The target was Endonuclease V from Acetobacteraceae.

Target sequence: MAERVETADRLLDITTLGGADVSASRFDPTRRVWAALVTLDAATLTPIETTTESCLARFPYIPGYLGFREAPALLAAWHRLAQKPDLLFVDGQGIAHPRRMGIASHLGVLLDIPTIGVAKSRLVGEVQGERVMLHGEAVAALITLRPRANPLHISPGHRISLDTAIAWVRRTATGHRLPAPTRAAHIAAGALRRGELDRAAPEAP

Starting minibinder sequence: MSREERRRRLLELMERAMRIMMQGPTEETLRALREVFREWDELGGVEGFSAAEVKRQSEAMMEALERVYEERRRR

Backbone model:
């Protein structure tokens, strides 16, 4: 099957990193989603810019197609992000997906940037050592960034190899379960959800 | 159309849309997505969402993708 996802390295000089995450409330009957994008300095790992988007996902939850619920909010936040990152970490799967179409891979192809999937659990494949194998391919790696935390499942999204993705995740470790880029996005999305309620977008709708 | 048949047709349209999006945003892929979303809107709503709500979602998705296309074209 011809796919536009690339799992060979095609990276520019990386001076900025990005993180993307979506938060949802299981107690919201309208299934509202809260998306965050954060750009960070690659050397210092300090946030430079954050954009957020909150919207109603007026579409049924269907396993394997969660991107349709989350992508509009993420793309809207991306549109408003003035400092686009050179490499984007996405909370979710890359190629470690039944059709090699996890959210990290979707965003990478749509935006034409290198992406890494940083997932909290396995979706497909069999664990062999520190690798997840699917049809003879290593589609993800198990990485523990904090000794007592559950491992992350790191997969290439787009324009990056698995080994390079692993290296970047390790370079961005902060002593927490999540690497700096997705941790920053996770905090921002959670903060938006919990109490920073009246913004539909950072720049008015 | 039964509820089960409507759900099956929605899944077929979603699969087509995903494959088109994975080709990247071009004039041709955006045109193809508009066609898929037109068929999607003709389903008359899906469980939990009215036809108007489903149409609003497909319009939001197209607007987002068109912006991505324009941004990439300017690079």
């Amino acid at each position: 099957m011809a796919e536009r996802v690339e799992t060979a390295d095609r990276l520019l000089d990386i001076t900025t990193l990005g993180g993307a995450d979506v938060s949802a409330s299981r107690f919201d009957p309208t299934r509202r989603v809260w998306a965050a994008l954060v750009t960070l300095d690659a050397a210092t790992l300090t946030p430079i810019e954050t954009t957020t988007e909150s919207c109603l996902a007026r579409f049924p939850y269907i396993p394997g197609y969660l991107g349709f619920r989350e992508a509009p909010a993420l793309l809207a936040a991306w549109h408003r992000l003035a400092q686009k990152p050179d490499l984007l970490f996405v909370d979710g799967q890359g190629i470690a997906h039944p059709r090699r179409m996890g959210i990290a891979s979707h965003l990478g192809v749509l935006l034409d940037i290198p992406t890494i999937g940083v997932a909290k659990s396995r979706l497909v494949g069999e664990v062999q050592g520190e690798r997840v194998m699917l049809h003879g391919e290593a589609v993800a790696a198990l990485i523990t960034l904090r000794p007592r935390a559950n491992p992350l499942h790191i997969s290439p999204g787009h324009r990056i190899s698995l080994d390079t993705a692993i290296a970047w995740v390790r370079r961005t470790a902060t002593g927490h379960r999540l690497p700096a880029p997705t941790r920053a996005a996770h905090i921002a999305a959670g903060a938006l959800r919990r109490g920073e309620l009246d913004r539909a977008a950072p720049e008015a709708p | 159309m039964s509820r089960e048949e409507r759900r099956r047709r929605l899944l077929e349209l979603m699969e087509r849309a995903m494959r088109i999006m994975m080709q990247g945003p071009t004039e041709e892929t955006l045109r193809a997505l508009r066609e898929v979303f037109r068929e999607w809107d003709e389903l008359g709503g899906v469980e939990g969402f009215s036809a108007a709500e489903v149409k609003r979602q497909s319009e939001a998705m197209m607007e987002a993708l068109e912006r991505v296309y324009e941004e990439r074209r300017r690079r």

All structures and binding outcomes described here were computed, and none was measured experimentally.

The first design combined L10E, P25Q and R72F and was computed to be strongly unfavorable. In the starting binder, Leu10 lay against target Phe59 and Pro25 against target Leu110. Binder Arg72 formed a salt bridge with target Asp112 and hydrogen-bonded to the backbone of Val109 and Leu110, which phenylalanine cannot do. The variant could not be placed reliably, leaving the individual effects unresolved.

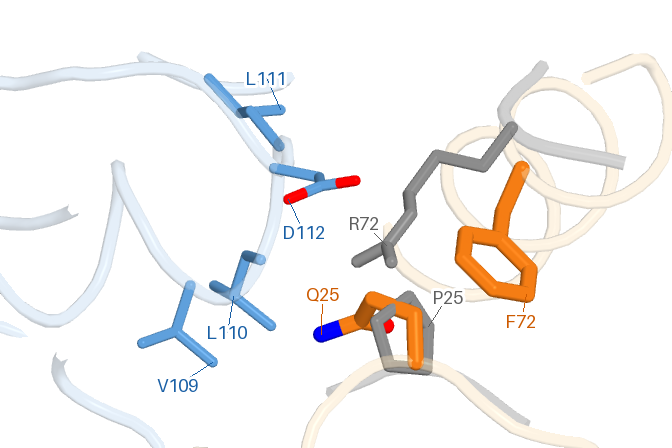
R72F and P25Q overlaid on the earlier pose near target Val109 to Asp112, with old side chains gray, new ones orange and target residues blue. In every panel, a dashed line is a polar contact in that particular model; a bond that most other predictions lack is treated as absent in the text.

With E15D, F49I and R72E, predicted binding was greatly reduced, and no dependable pose emerged. Binder Glu15 had engaged target Tyr65 and Arg99, while Phe49 had covered target Arg58, Phe59 and Pro60. Shortening both side chains may have hurt, as may placing a negative charge near target Asp112.

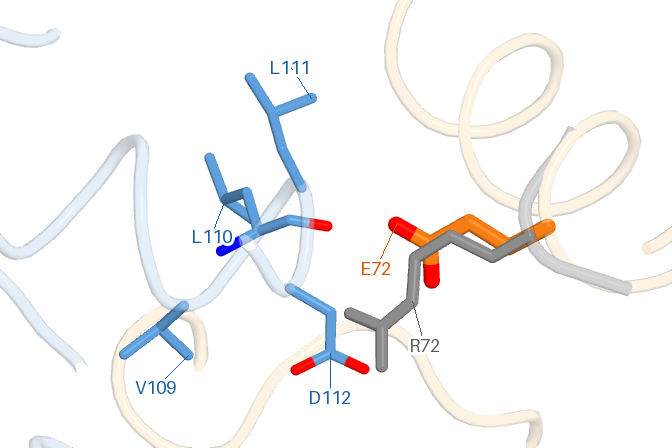
R72E overlaid on the earlier pose beside target Val109 to Asp112.

A design carrying F49Y, Q57K and E71L ranked far worse. Binder Gln57 had hydrogen-bonded to the backbone of target Arg58 and Phe68, and Glu71 to target Trp78 and His79. Neither lysine nor leucine can accept such bonds, although the uncertain pose left this explanation tentative.

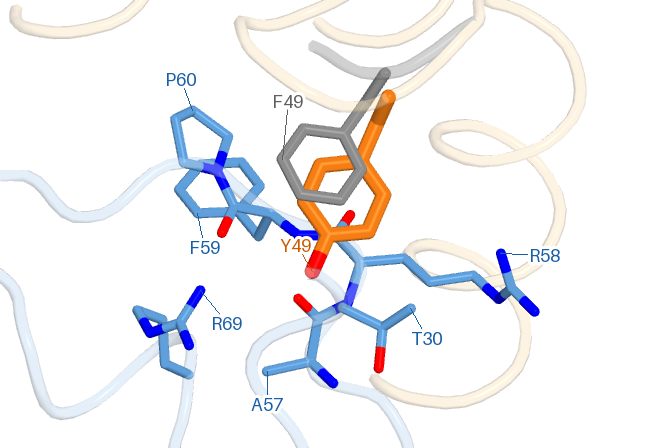
F49Y overlaid on the earlier pose near target Arg58, Phe59, Pro60 and Arg69.

Together, L10A, V46N and E53Q were predicted to be severely damaging. Binder Ala10 lost the contact with target Phe59, Asn46 left target Pro60 to hydrogen-bond with Arg58, and Gln53 moved from target Arg58 to Leu56. The pose shifted and binder Phe49 lost target Phe59 and Pro60, suggesting that the new bonds compensated poorly for lost nonpolar contact.

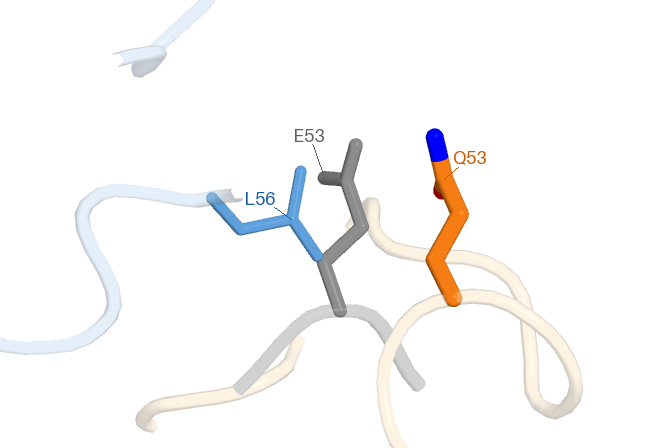
E53Q beside target Leu56, with the old binder overlaid on the new pose.

The combination of M14N, F49Y and R67L underperformed heavily in silico. Binder Met14 had spanned target Phe59, Ile62, Tyr65 and Phe68, whereas the shorter, polar Asn14 reached only Phe59 and Tyr65. Binder Tyr49 and Leu67 kept their predecessors' partners, making position 14 the likeliest cause.

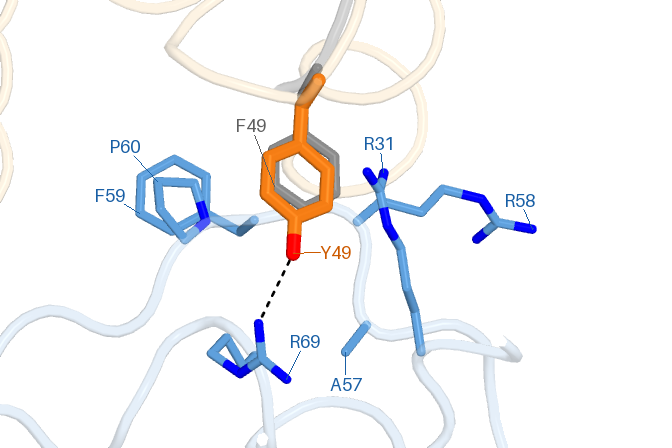
F49Y beside target Arg31, Arg58, Phe59 and Pro60.

The design with M18N, R67L and E71D ranked better and became the current lead. Binder Asn18 retained target Phe68, Met101 and His106 but lost Tyr65. Leu67 stayed against target His79, while Asp71 kept the hydrogen bond to that histidine and lost the one to target Trp78. Binder Phe37, Ala60 and Leu65 newly reached target Phe68, Pro72 and Leu75, respectively. This wider nonpolar contact may explain the gain, which could not be assigned to one mutation.

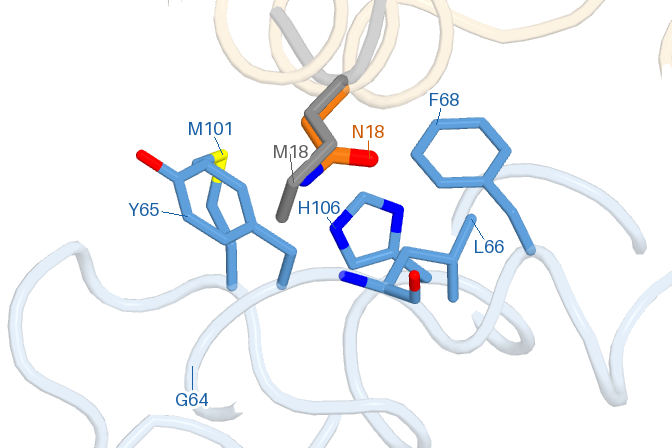
M18N among target Tyr65, Leu66, Phe68, Met101 and His106.

Adding L11E, A17S and E53D left predicted binding essentially unchanged, and the lead was retained. Binder Glu11 only grazed target Ile62 and Tyr65, which leucine had covered, and Ser17 remained against target Phe68. Asp53 stayed beside target Arg58 but lost the salt bridge to Arg31. The lost interactions appeared dispensable here.

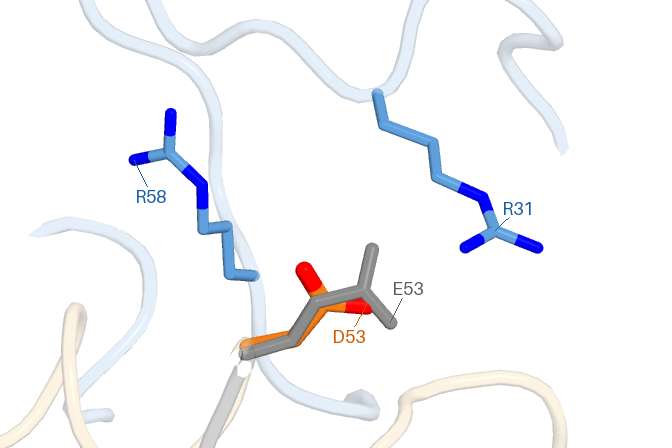
E53D near target Arg31 and Arg58.

A design with A17S, W40F and E53D outperformed the current lead in silico and replaced it, carrying all three mutations forward. Binder Phe40 contacted target Phe59 and Phe68 as tryptophan had, Ser17 drew back from Phe68, and Asp53 again touched only target Arg58. Binder Asn18 gained a hydrogen bond to the backbone of target Leu66. The smaller ring may have suited this aromatic patch, but the preceding design also differed at position 11, so W40F was not isolated.

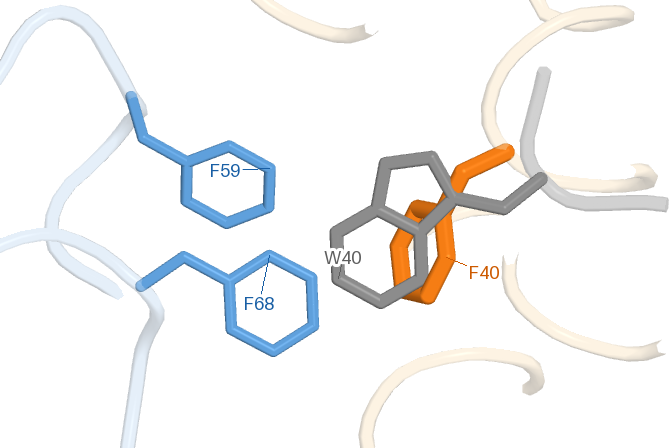
W40F beside target Phe59 and Phe68.

Introducing S17K, E47N and A64M greatly reduced predicted binding. Binder Asn47 remained on target Pro60, and Met64 extended beyond target Pro72 and Leu75 to Ala76. Lys17 bonded to the backbone of target Leu66, while binder Asn18 lost that bond and Leu65 lost target Leu75. The longer side chains may have displaced useful neighbors.

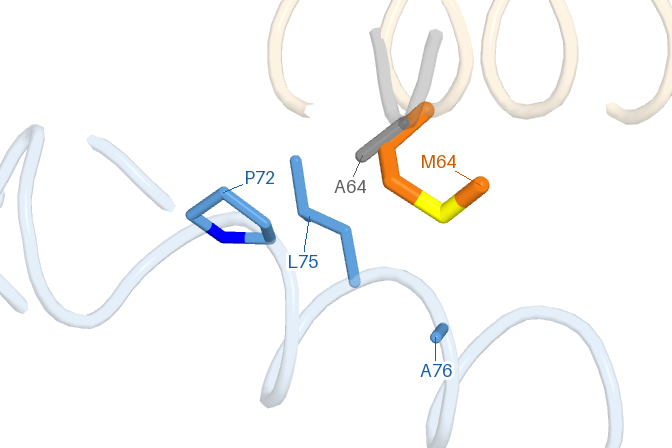
A64M against target Pro72, Leu75 and Ala76.

Q23R, F49Y and R72K were predicted to be tolerated, without displacing the lead. Binder Tyr49 preserved the contacts with target Arg58, Phe59 and Pro60 and added a hydrogen bond to Arg69. Position 23 traded contact with target Met1 for a backbone hydrogen bond to Arg4. Binder Lys72 lost arginine's bonds to the target backbone, so gains and losses may have balanced.

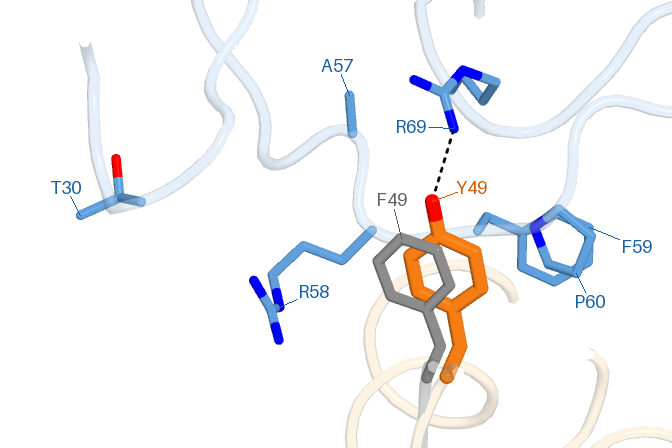
F49Y near target Arg58, Phe59, Pro60 and Arg69.

The design bearing M14Q, Q57G and R72K ranked worse. Binder Gln14 kept target Ile62 and Tyr65 but lost Phe59, and Gly57 forfeited hydrogen bonds to the backbone of target Leu56 and Phe68. Lys72 again made only faint contact. Because R72K had been tolerated in other company, positions 14 and 57 were the likelier causes.

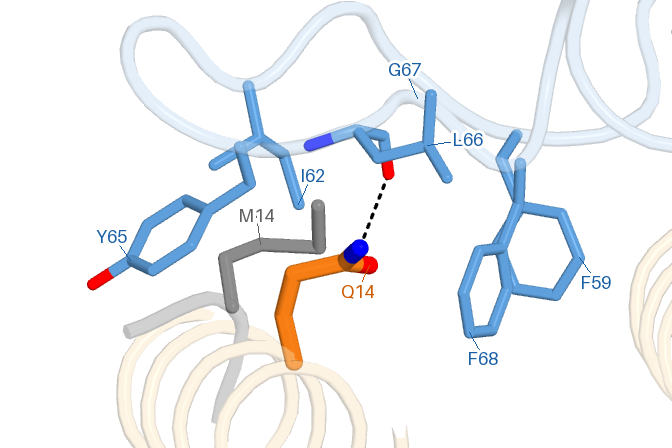
M14Q near target Phe59, Ile62, Tyr65 and Phe68.

M22D with Q57Y and V68T was computed to be highly unfavorable. Binder Met22 had rested against target Met101, Ser105 and His106, whereas the short, charged Asp22 made only glancing contacts. Tyr57 kept the backbone bond to target Phe68 but not to Leu56, and Thr68 lost target Leu75. Reduced nonpolar coverage plausibly contributed.

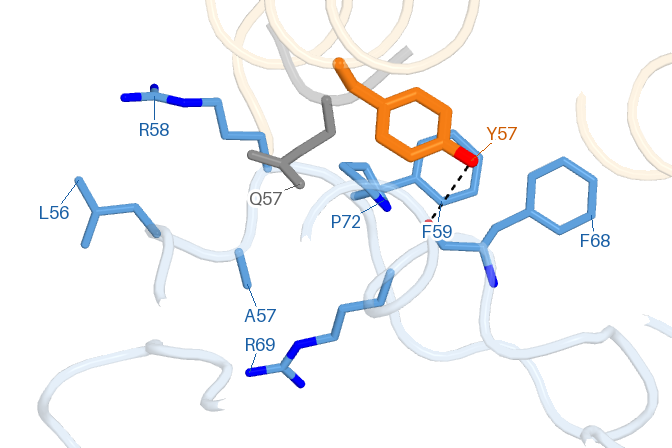
Q57Y among target Leu56, Phe59, Phe68 and Pro72.

A design combining M22L, A60E and D71S underperformed in silico. Binder Leu22 exchanged target Ser105 for Val5, and Glu60 left target Pro72 for a salt bridge with Arg58. Ser71 no longer held target His79. The new ion pair apparently did not offset these losses.

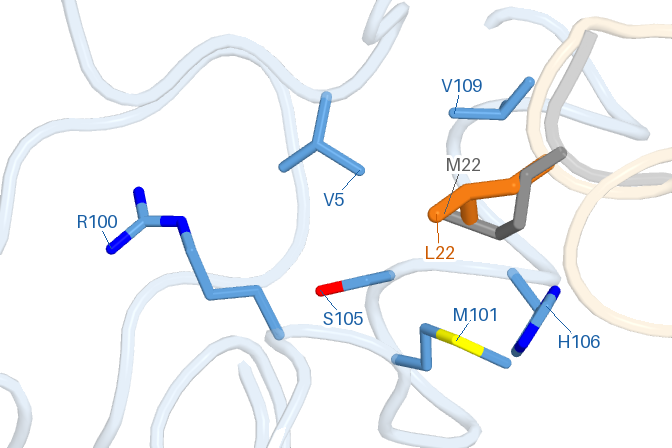
M22L near target Val5, Met101, Ser105 and His106.

Predicted binding was sharply reduced by F37Y, F49L and D53A together. Binder Tyr37 still met target Phe68, but Leu49 no longer reached target Pro60 and Ala53 lost target Arg58. Binder Val46 also left Pro60, suggesting that the smaller side chains loosened the hold on this target loop.

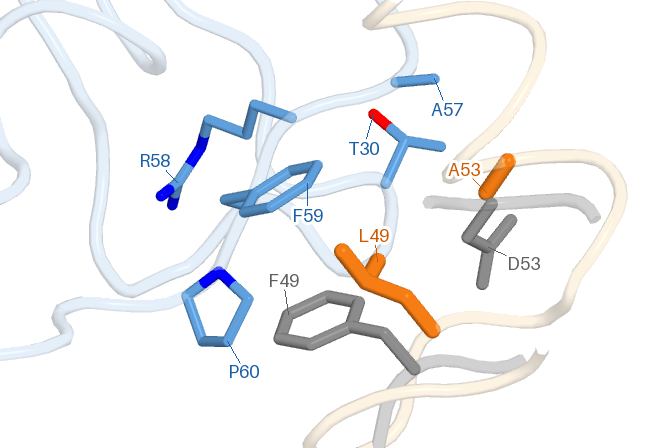
F49L and D53A near target Arg58, Phe59 and Pro60.

The design with V46D, F49Q and L67N ranked much worse. Binder Asp46 and Asn67 stayed beside target Pro60 and His79, respectively. Gln49 bonded to the backbone of target Arg58 but abandoned Phe59 and Pro60, consistent with a preference for an aromatic ring there.

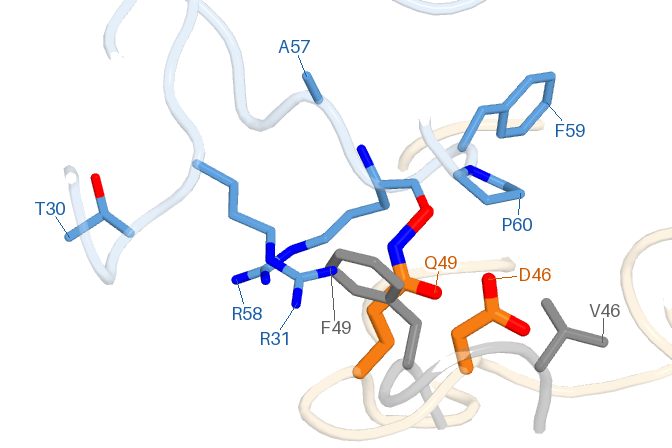
F49Q and V46D near target Arg58, Phe59 and Pro60.

The best design overall carried A17S, M18N, W40F, E53D, R67L and E71D. It ranked far better than the starting binder, with a confidently predicted interface.

Final sequence: MSREERRRRLLELMERSNRIMMQGPTEETLRALREVFREFDELGGVEGFSAADVKRQSEAMMEALELVYEDRRRR

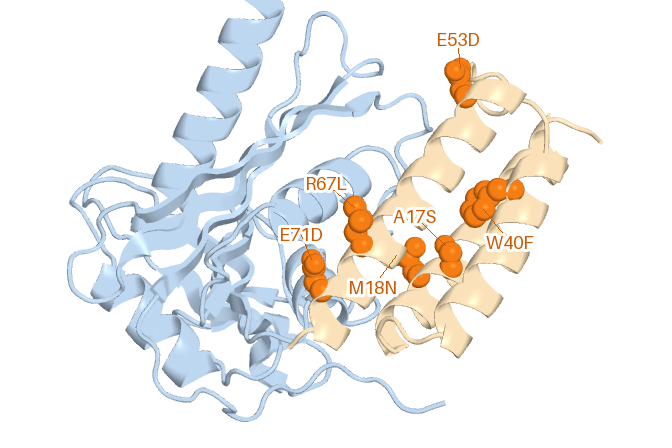
The final complex, with the target pale blue, the binder pale orange and side chains differing from the start shown as orange spheres.

Because mutations were always combined, preferences at single positions remained inferences. The predictions favored nonpolar coverage of target Phe59, Pro60, Ile62, Tyr65 and Phe68, supplied by binder Met14, Phe37, Phe40, Val46 and an aromatic residue at 49. Binder Met22 covered target Met101 and His106, while small Ala60 and Ala64, with Met61, Leu65 and Val68, lined the target surface from Pro72 and Leu75 to Leu111.

The favored polar groups on the binder were Asn18 and Gln57 for bonds to the target backbone, a carboxylate at 71 for target His79, and a positive charge at 72 near target Asp112. The predictions argued against polar replacements at binder positions 14, 22, 46 and 68, nonaromatic residues at 49, replacing Gln57, enlarging Ala60 or Ala64, and trading nonpolar contact for an extra hydrogen bond or salt bridge.